Student: The target is cellular retinoic acid-binding protein 1: MDGEKERKERQLRSQRTGGVGRPAHNGTREMAEFSGTWKMKSSENFDELLKALGVNAMLRKVAGAAASKPHVEIKQSGDHFYIKTSTTVRTTEINFTIGEEFSEETVDGRKCKSLATWETEHKIYCKQTLLSGNGPKTFWSRELKGDELILIFGADDVICTRIYVRAQ

The starting design is an 84-residue minibinder: EPDLERALERLREFGEEYREEFMEYMKKLAEEVRERGSEEERREAEEAEKMFIEDPEEVFEFLFRLMEFFEEDRGGRERERRRR

Backbone model:
């Protein structure tokens, strides 16, 4: 099967009913899998990630002393994602479509352009490009693996891994 | 360290209402590093204090963003203390 034809048909189909040939979009399964409410079960290596991002040591220390468990809500519809992360003091929302650039902030708050793509049928990889300035290459990924949602934040070679479970 | 954890817990729960306590707490930590820290640690403490003086709102926003991610360090320590 030709991946180029599939991408072109998806573009055309967004404005018309019915496609030619078989359904090429695998969104039904992906549409259901990420949706839900998630609570963080564990986190590894975040302080090293922040250090690689150049975050001031005092600020890292203070943030670490006051950490909280975020509540994450994901709504997936095909390739469209809404992700809401909430703590007692802050709520963050992103909306994106796979393959389409969107605006967000890196973990350390620098404005970037992000592009999320399917790395596998169950894993989203998101490349981030700073709007200005220099810094480490950042990315994140979100993967469904069994009953867990695996979130990775990366800065160059430094990886932070977060595991979420459903909050139901 | 119970006073630190209590003040930071209040900040996390009430946000803006405890800004002054948080600022004072940051100054205290900076003083401790200034006295006993390495030259690099003292430089970072001075930089942090400067950030608080110039734009405390931006520093609070930055800290609240980071706090989404530090759960494991606090949760683990708290659980162990209770088991003792």
């Amino acid at each position: 099967m030709d991946g180029e034809k599939e991408r072109k048909e998806r573009q055309l189909r967004s404005q018309r009913t019915g496609g030619v040939g078989r359904p090429a979009h695998n969104g039904t399964r992906e549409m259901a899998e990420f949706s839900g409410t998630w609570k963080m079960k564990s986190s590894e290596n975040f302080d090293e990630l922040l250090k690689a991002l150049g975050v001031n040591a005092m600020l890292r220390k203070v943030a670490g002393a006051a950490a909280s468990k975020p509540h994450v809500e994901i709504k997936q519809s095909g390739d469209h994602f809404y992700i809401k992360t909430s703590t007692t003091v802050r709520t963050t929302e992103i909306n994106f479509t796979i393959g389409e650039e969107f605006s967000e902030e890196t973990v350390d708050g620098r404005k970037c352009k992000s592009l999320a793509t399917w790395e596998t049928e169950h894993k989203i990889y998101c490349k981030q490009t700073l709007l200005s300035g220099n810094g480490p290459k950042t990315f994140w990924s979100r993967e469904l693996k069994g009953d867990e949602l695996i979130l990775i934040f990366g800065a160059d070679d430094v990886i932070c891994t977060r595991i979420y479970v459903r909050a139901q | 360290e119970p006073d630190l954890e209590r003040a930071l817990e209040r900040l996390r729960e009430f946000g803006e209402e405890y800004r002054e306590e948080f600022m004072e707490y940051m100054k205290k930590l900076a003083e401790e590093v200034r006295e006993r820290g390495s030259e690099e640690e003292r430089r970072e403490a001075e930089e942090a204090e400067k950030m608080f003086i110039e734009d405390p709102e931006e520093v609070f926003e930055f800290l609240f963003r980071l706090m989404e991610f530090f759960e494991e360090d606090r949760g683990g320590r708290e659980r162990e203390r209770r088991r003792r």

How does it sit?

Tutor: Every structure and binding outcome here is computed, not measured. The binder's first two helices rest against the target's helical stretch around M58 and V62. Its third helix and the following loop lay hydrophobic side chains against target F46, L50, L59 and A63, while binder R65 and E68 form salt bridges with target E105 and R90. This design is our initial reference.

Student: Is E to M at position 68, giving up the R90 bridge, expected to increase affinity?

Tutor: No change is expected. Methionine lies against target T85, T87, R90 and T92, perhaps making up for the bridge.

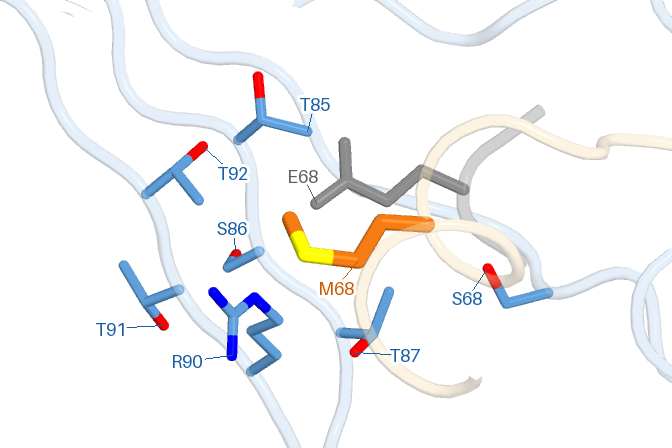
E to M at position 68 near target T85, T87, R90 and T92, with the old side chain gray, the new orange and the target blue. Each close-up shows one of several predicted models, with close polar atoms joined by dashes; the description keeps to bonds found in a majority of the models.

Student: Take A to S at 30, E to A at 68 and R to Y at 74. The originals graze target M58, bridge to R90 and touch A67, respectively. Does this variant bind less or more avidly?

Tutor: Equally avidly, by prediction. Serine still grazes M58, alanine makes little contact and tyrosine none that lasts. The bridge seems dispensable.

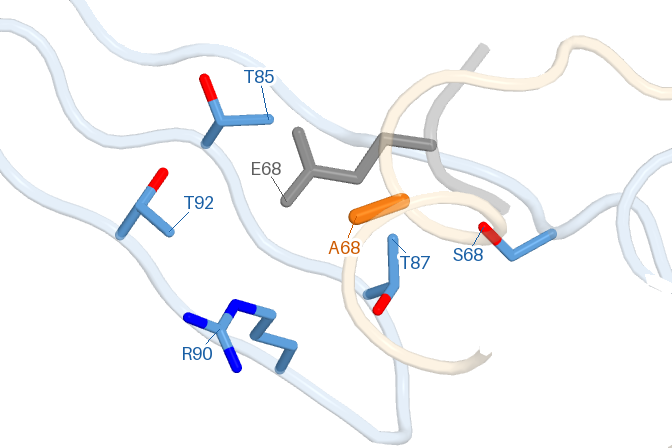
E to A at position 68 near target T85, T87 and R90.

Student: Binder F64 contacts target V89 and R90, M67 contacts A66, and E72 has no stable partner. Would F to E at 64, M to H at 67 and E to P at 72 hurt the grip?

Tutor: Yes, predicted binding weakens greatly, and no reliable pose emerges. Losing two hydrophobic contacts could explain it, but so could proline restricting the loop.

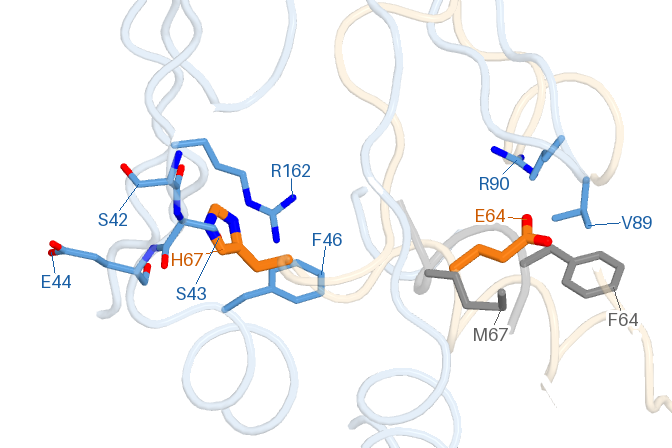
The swaps at 64 and 67, overlaid on the earlier pose near target F46, V89 and R90.

Student: What about F to H at 62, E to F at 71 and E to M at 72? Binder F62 touches target V55, L59 and D108, while E71 touches M40 and pairs with K69. Is this predicted to bind better?

Tutor: No, far worse, with no trustworthy pose. Histidine may be too polar for that patch, though no swap is isolated.

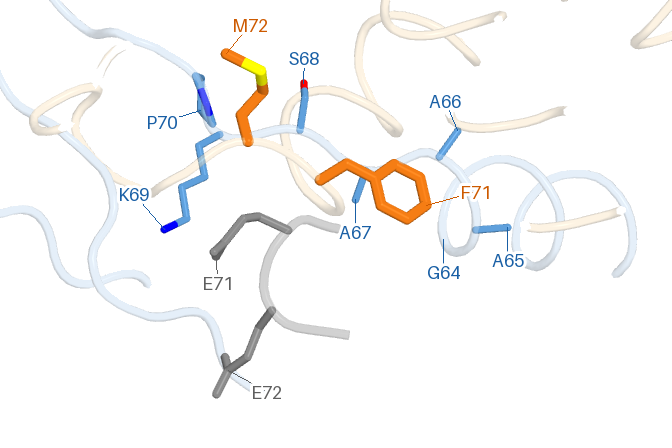
The swaps at 71 and 72, overlaid on the earlier pose near target A67, S68 and K69.

Student: Is M to L at 67 alone, at the contact with target A66, expected to raise affinity?

Tutor: No, a large decrease is expected. Leucine loses A66 and only brushes target A63 and T87. Methionine's longer, unbranched chain probably fits better.

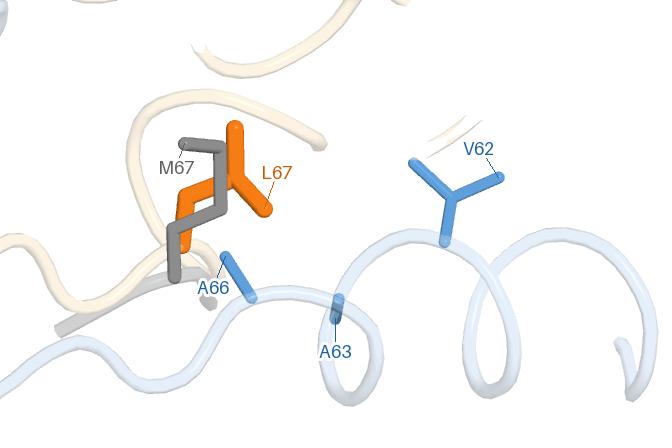
M to L at position 67 near target V62, A63 and A66.

Student: Binder M26 rests on target V62. Is binding less or more avid with M to L at 26?

Tutor: Equally avid in the model. Leucine hardly reaches V62, suggesting that this contact contributes little.

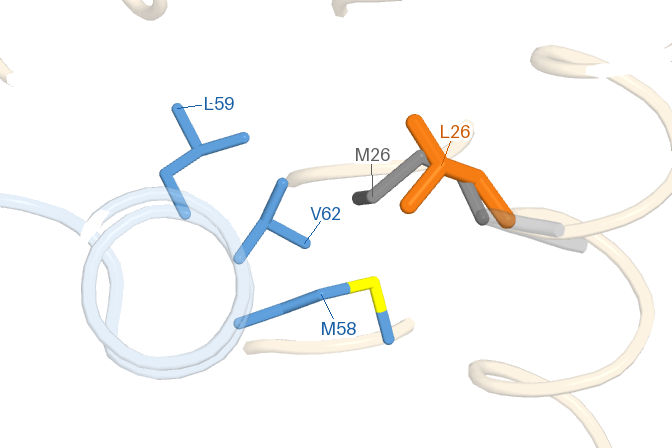
M to L at position 26 near target M58, L59 and V62.

Student: Would E to L at 68 with F to E at 70 hurt the grip? Besides the R90 bridge, that removes a ring touching target F46, L50, A63, G64 and A67.

Tutor: No, predicted binding holds steady. Leucine spreads over target T85, S86, T87, R90 and T92, while glutamate keeps only F46 and G64. A gain may offset a loss.

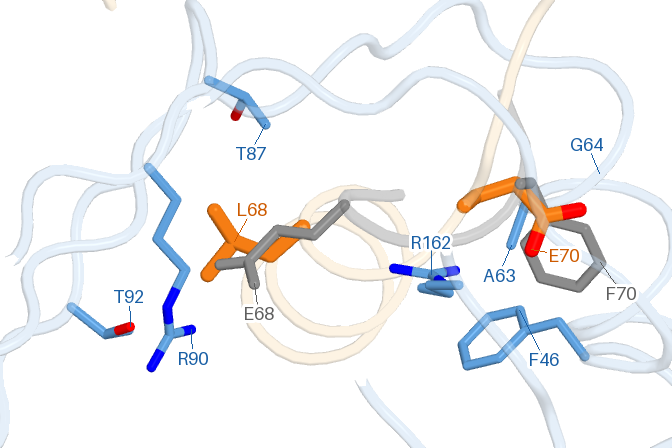
The swaps at 68 and 70 near target F46, G64, R90 and T92.

Student: Binder Y18 has no lasting target contact. Is Y to Q at 18 predicted to make a better binder?

Tutor: Yes, far better, and it becomes the reference. Glutamine meets target V89, and binder E44 gains a hydrogen bond to target N56. The slimmer side chain may settle more easily beside V89, though these contacts hardly explain so large a gain.

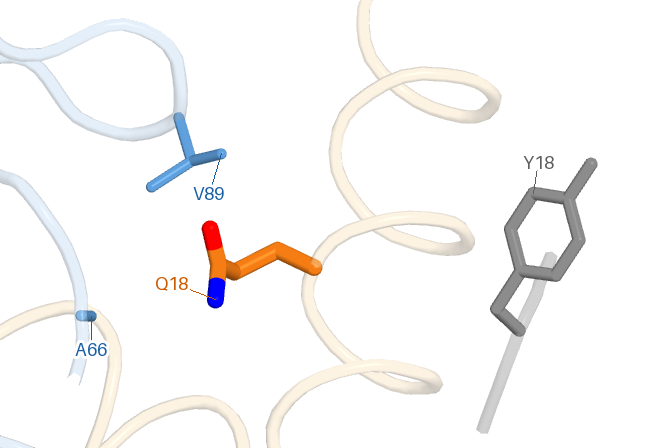
Y to Q at position 18 near target A66 and V89, with the old binder overlaid on the new pose.

Student: Binder F70 now touches target F46, L50, A63 and G64. Is F to M at 70 expected to increase affinity?

Tutor: No change is expected. Methionine keeps all but L50, so a ring seems unnecessary.

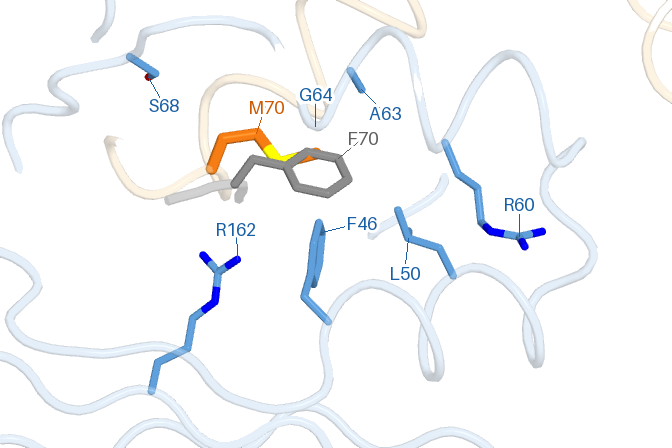
F to M at position 70 near target F46, L50, A63 and G64.

Student: Binder L63 touches target L59, V62 and A63. Binder F69 touches F46, V107, F153 and R162. With L to F at 63 and F to S at 69, is binding less or more avid?

Tutor: Far less avid by prediction, without a dependable pose. Serine probably leaves a hydrophobic pocket empty, and the new ring may crowd the target's helix.

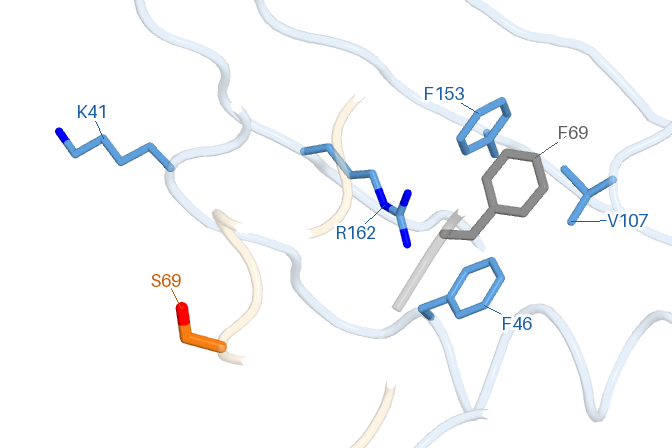
F to S at position 69, overlaid on the earlier pose near target F46, V107, F153 and R162.

Student: Binder A45 touches target M58, and E68 now engages T85, R90 and T92. Would A to L at 45 with E to L at 68 hurt the grip?

Tutor: No, it is predicted to improve it, making this the reference. Binder L45, V33 and E44 gather around M58, and L68 covers target T85, S86, R90 and T92. Better hydrophobic coverage is plausible, but neither swap can claim sole credit.

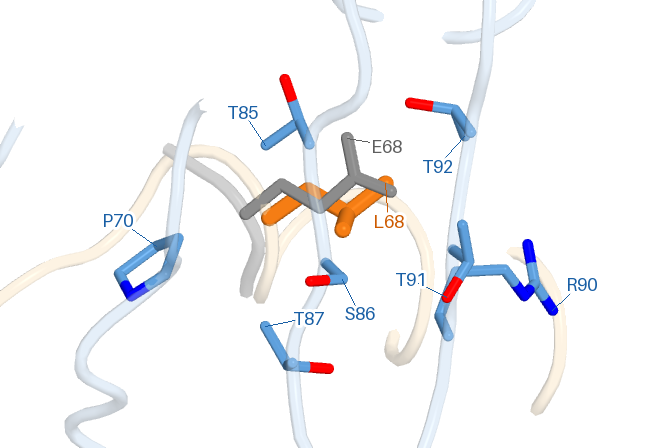
E to L at position 68 near target T85, S86, R90 and T92.

Student: Binder E47 hydrogen-bonds to target N56, and R83 has no steady partner. Is E to S at 47 with R to Q at 83 predicted to bind better?

Tutor: No, comparably. Serine only skims N56 and glutamine stays unengaged, so that bond appears optional.

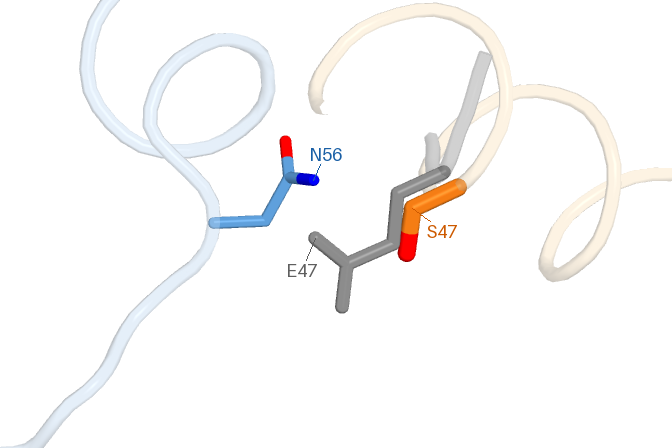
E to S at position 47 beside target N56.

Student: Binder A48 touches target M58, and F62 lies on V55, L59 and D108. Are A to E at 48 and F to L at 62 expected to increase affinity?

Tutor: No, a large decrease is expected. Glutamate keeps M58 and bonds to target N56, but binder E44 loses its hydrogen bonds to N56 and A57, and leucine misses V55. Either loss could be responsible.

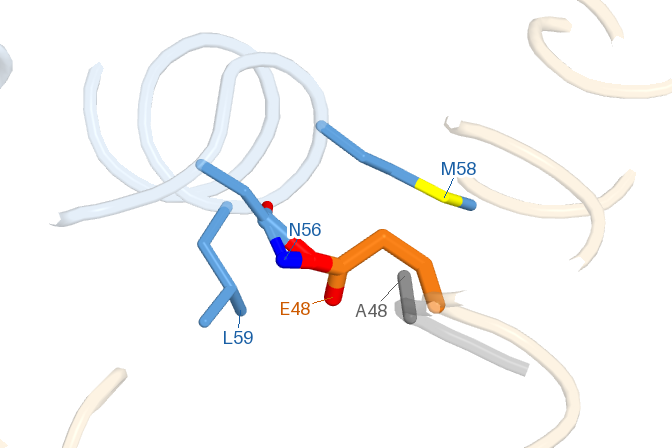
A to E at position 48 near target N56, M58 and L59.

Student: Consider L to F at 63, F to Y at 70 and E to G at 72. The originals touch the target around L59, F46 and A67, respectively. Less or more avid?

Tutor: Far less avid in the model, and the pose moves. Tyrosine hydrogen-bonds to target D47, but phenylalanine slips from L59 toward A66 and glycine loses contact. Both variants with a ring at 63 fare badly, suggesting crowding without proving it.

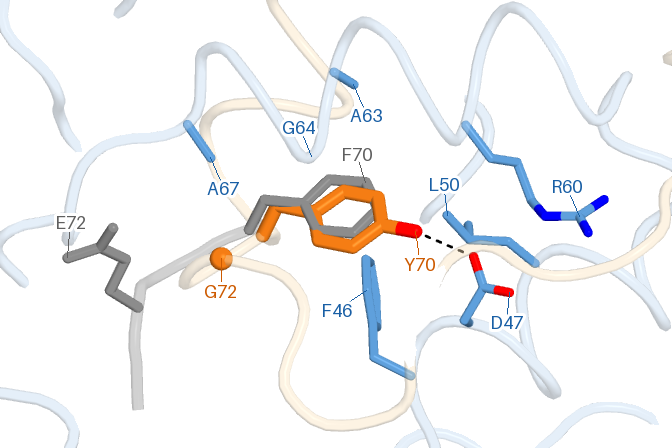
The swaps at 70 and 72 near target F46, D47, L50 and A67.

Student: Would G to R at 15, F to M at 70 and R to S at 77 hurt the grip? Binder G15 grazes target V89, F70 sits by F46, and R77 has no stable contact.

Tutor: No, predicted binding improves, and this becomes the reference. Arginine lies on V89 and hydrogen-bonds to its backbone, and binder L11 joins it. Methionine retains target F46, A63 and G64, while serine stays unengaged. Since methionine alone made no difference earlier, arginine is the likeliest contributor.

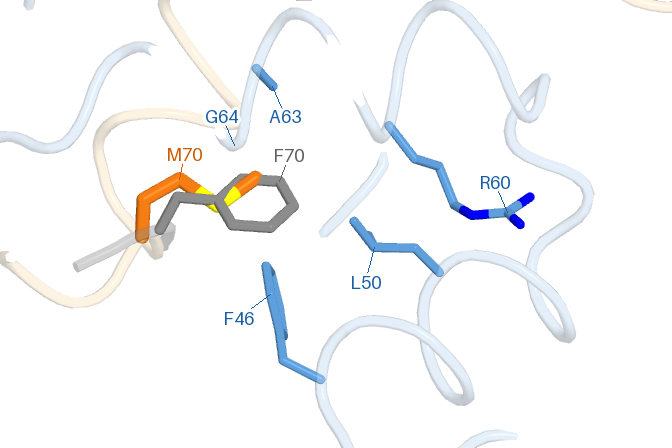
F to M at position 70 near target F46, A63 and G64.

Student: Binder F14 brushes target T88 and V89, and R79 brushes A66, A67 and S68. Is F to Y at 14 with R to F at 79 predicted to bind better?

Tutor: No, about the same. Tyrosine stays marginal and phenylalanine finds no lasting partner, so both positions seem peripheral.

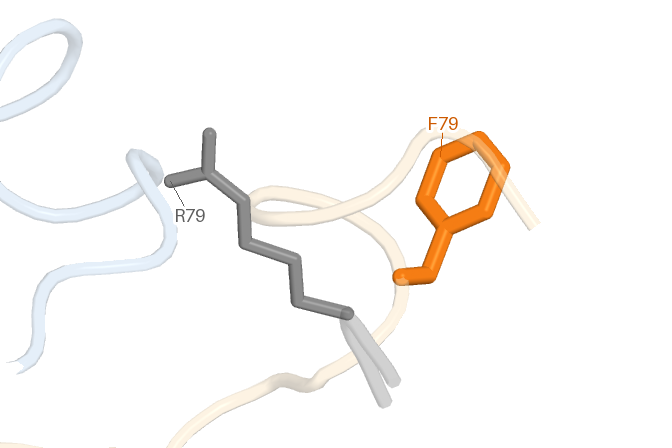
R to F at position 79, with the old binder overlaid on the new pose and no target residue near enough to draw.

Student: Binder L45 rests on target M58. Is L to W at 45 expected to increase affinity?

Tutor: No, a large decrease is expected. Tryptophan still touches M58, but binder A48 moves from M58 to L59, and binder L11 and M67 lose target V89. Its bulk probably disturbs the wider fit.

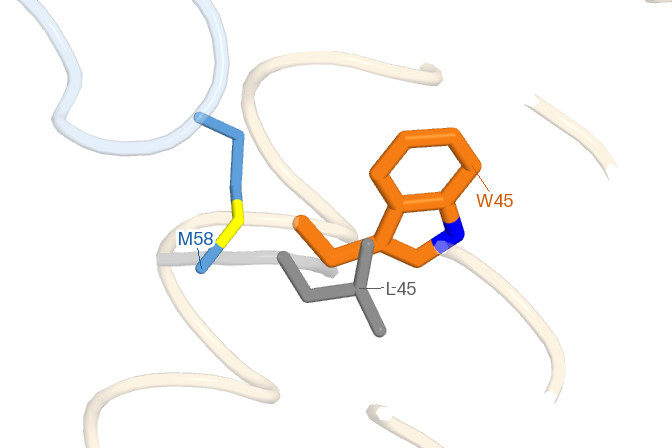
L to W at position 45 beside target M58.

Student: Which design comes out best?

Tutor: The one carrying R15, Q18, L45, L68, M70 and S77, predicted to bind far better than the start: EPDLERALERLREFREEQREEFMEYMKKLAEEVRERGSEEERRELEEAEKMFIEDPEEVFEFLFRLMLFMEEDRGGSERERRRR

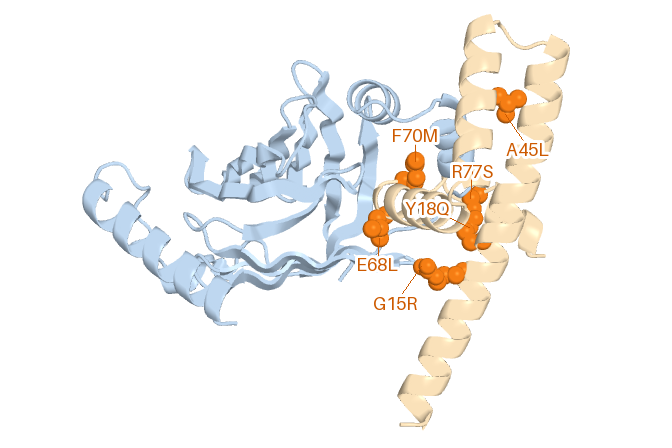
The final complex, with the target pale blue, the binder pale orange and the changed side chains as orange spheres.

Student: So what does this target want?

Tutor: The predictions favor a hydrophobic third helix, keeping binder F62 and L63 against target L59, F64 and M67 against V89, and F69 against F46 and F153. The clearest single-swap evidence there supports methionine at 67. They also favor glutamine at 18 and probably arginine at 15 beside target V89. Around target M58, the preferred design has leucine at 45, alanine at 48 and the hydrogen bonds of binder E44 intact. Position 68 needs no charge, and 70 needs no ring. They disfavor tryptophan at 45 and leucine at 67 and, less certainly, a ring at 63 or smaller or polar replacements at 62, 64 and 69.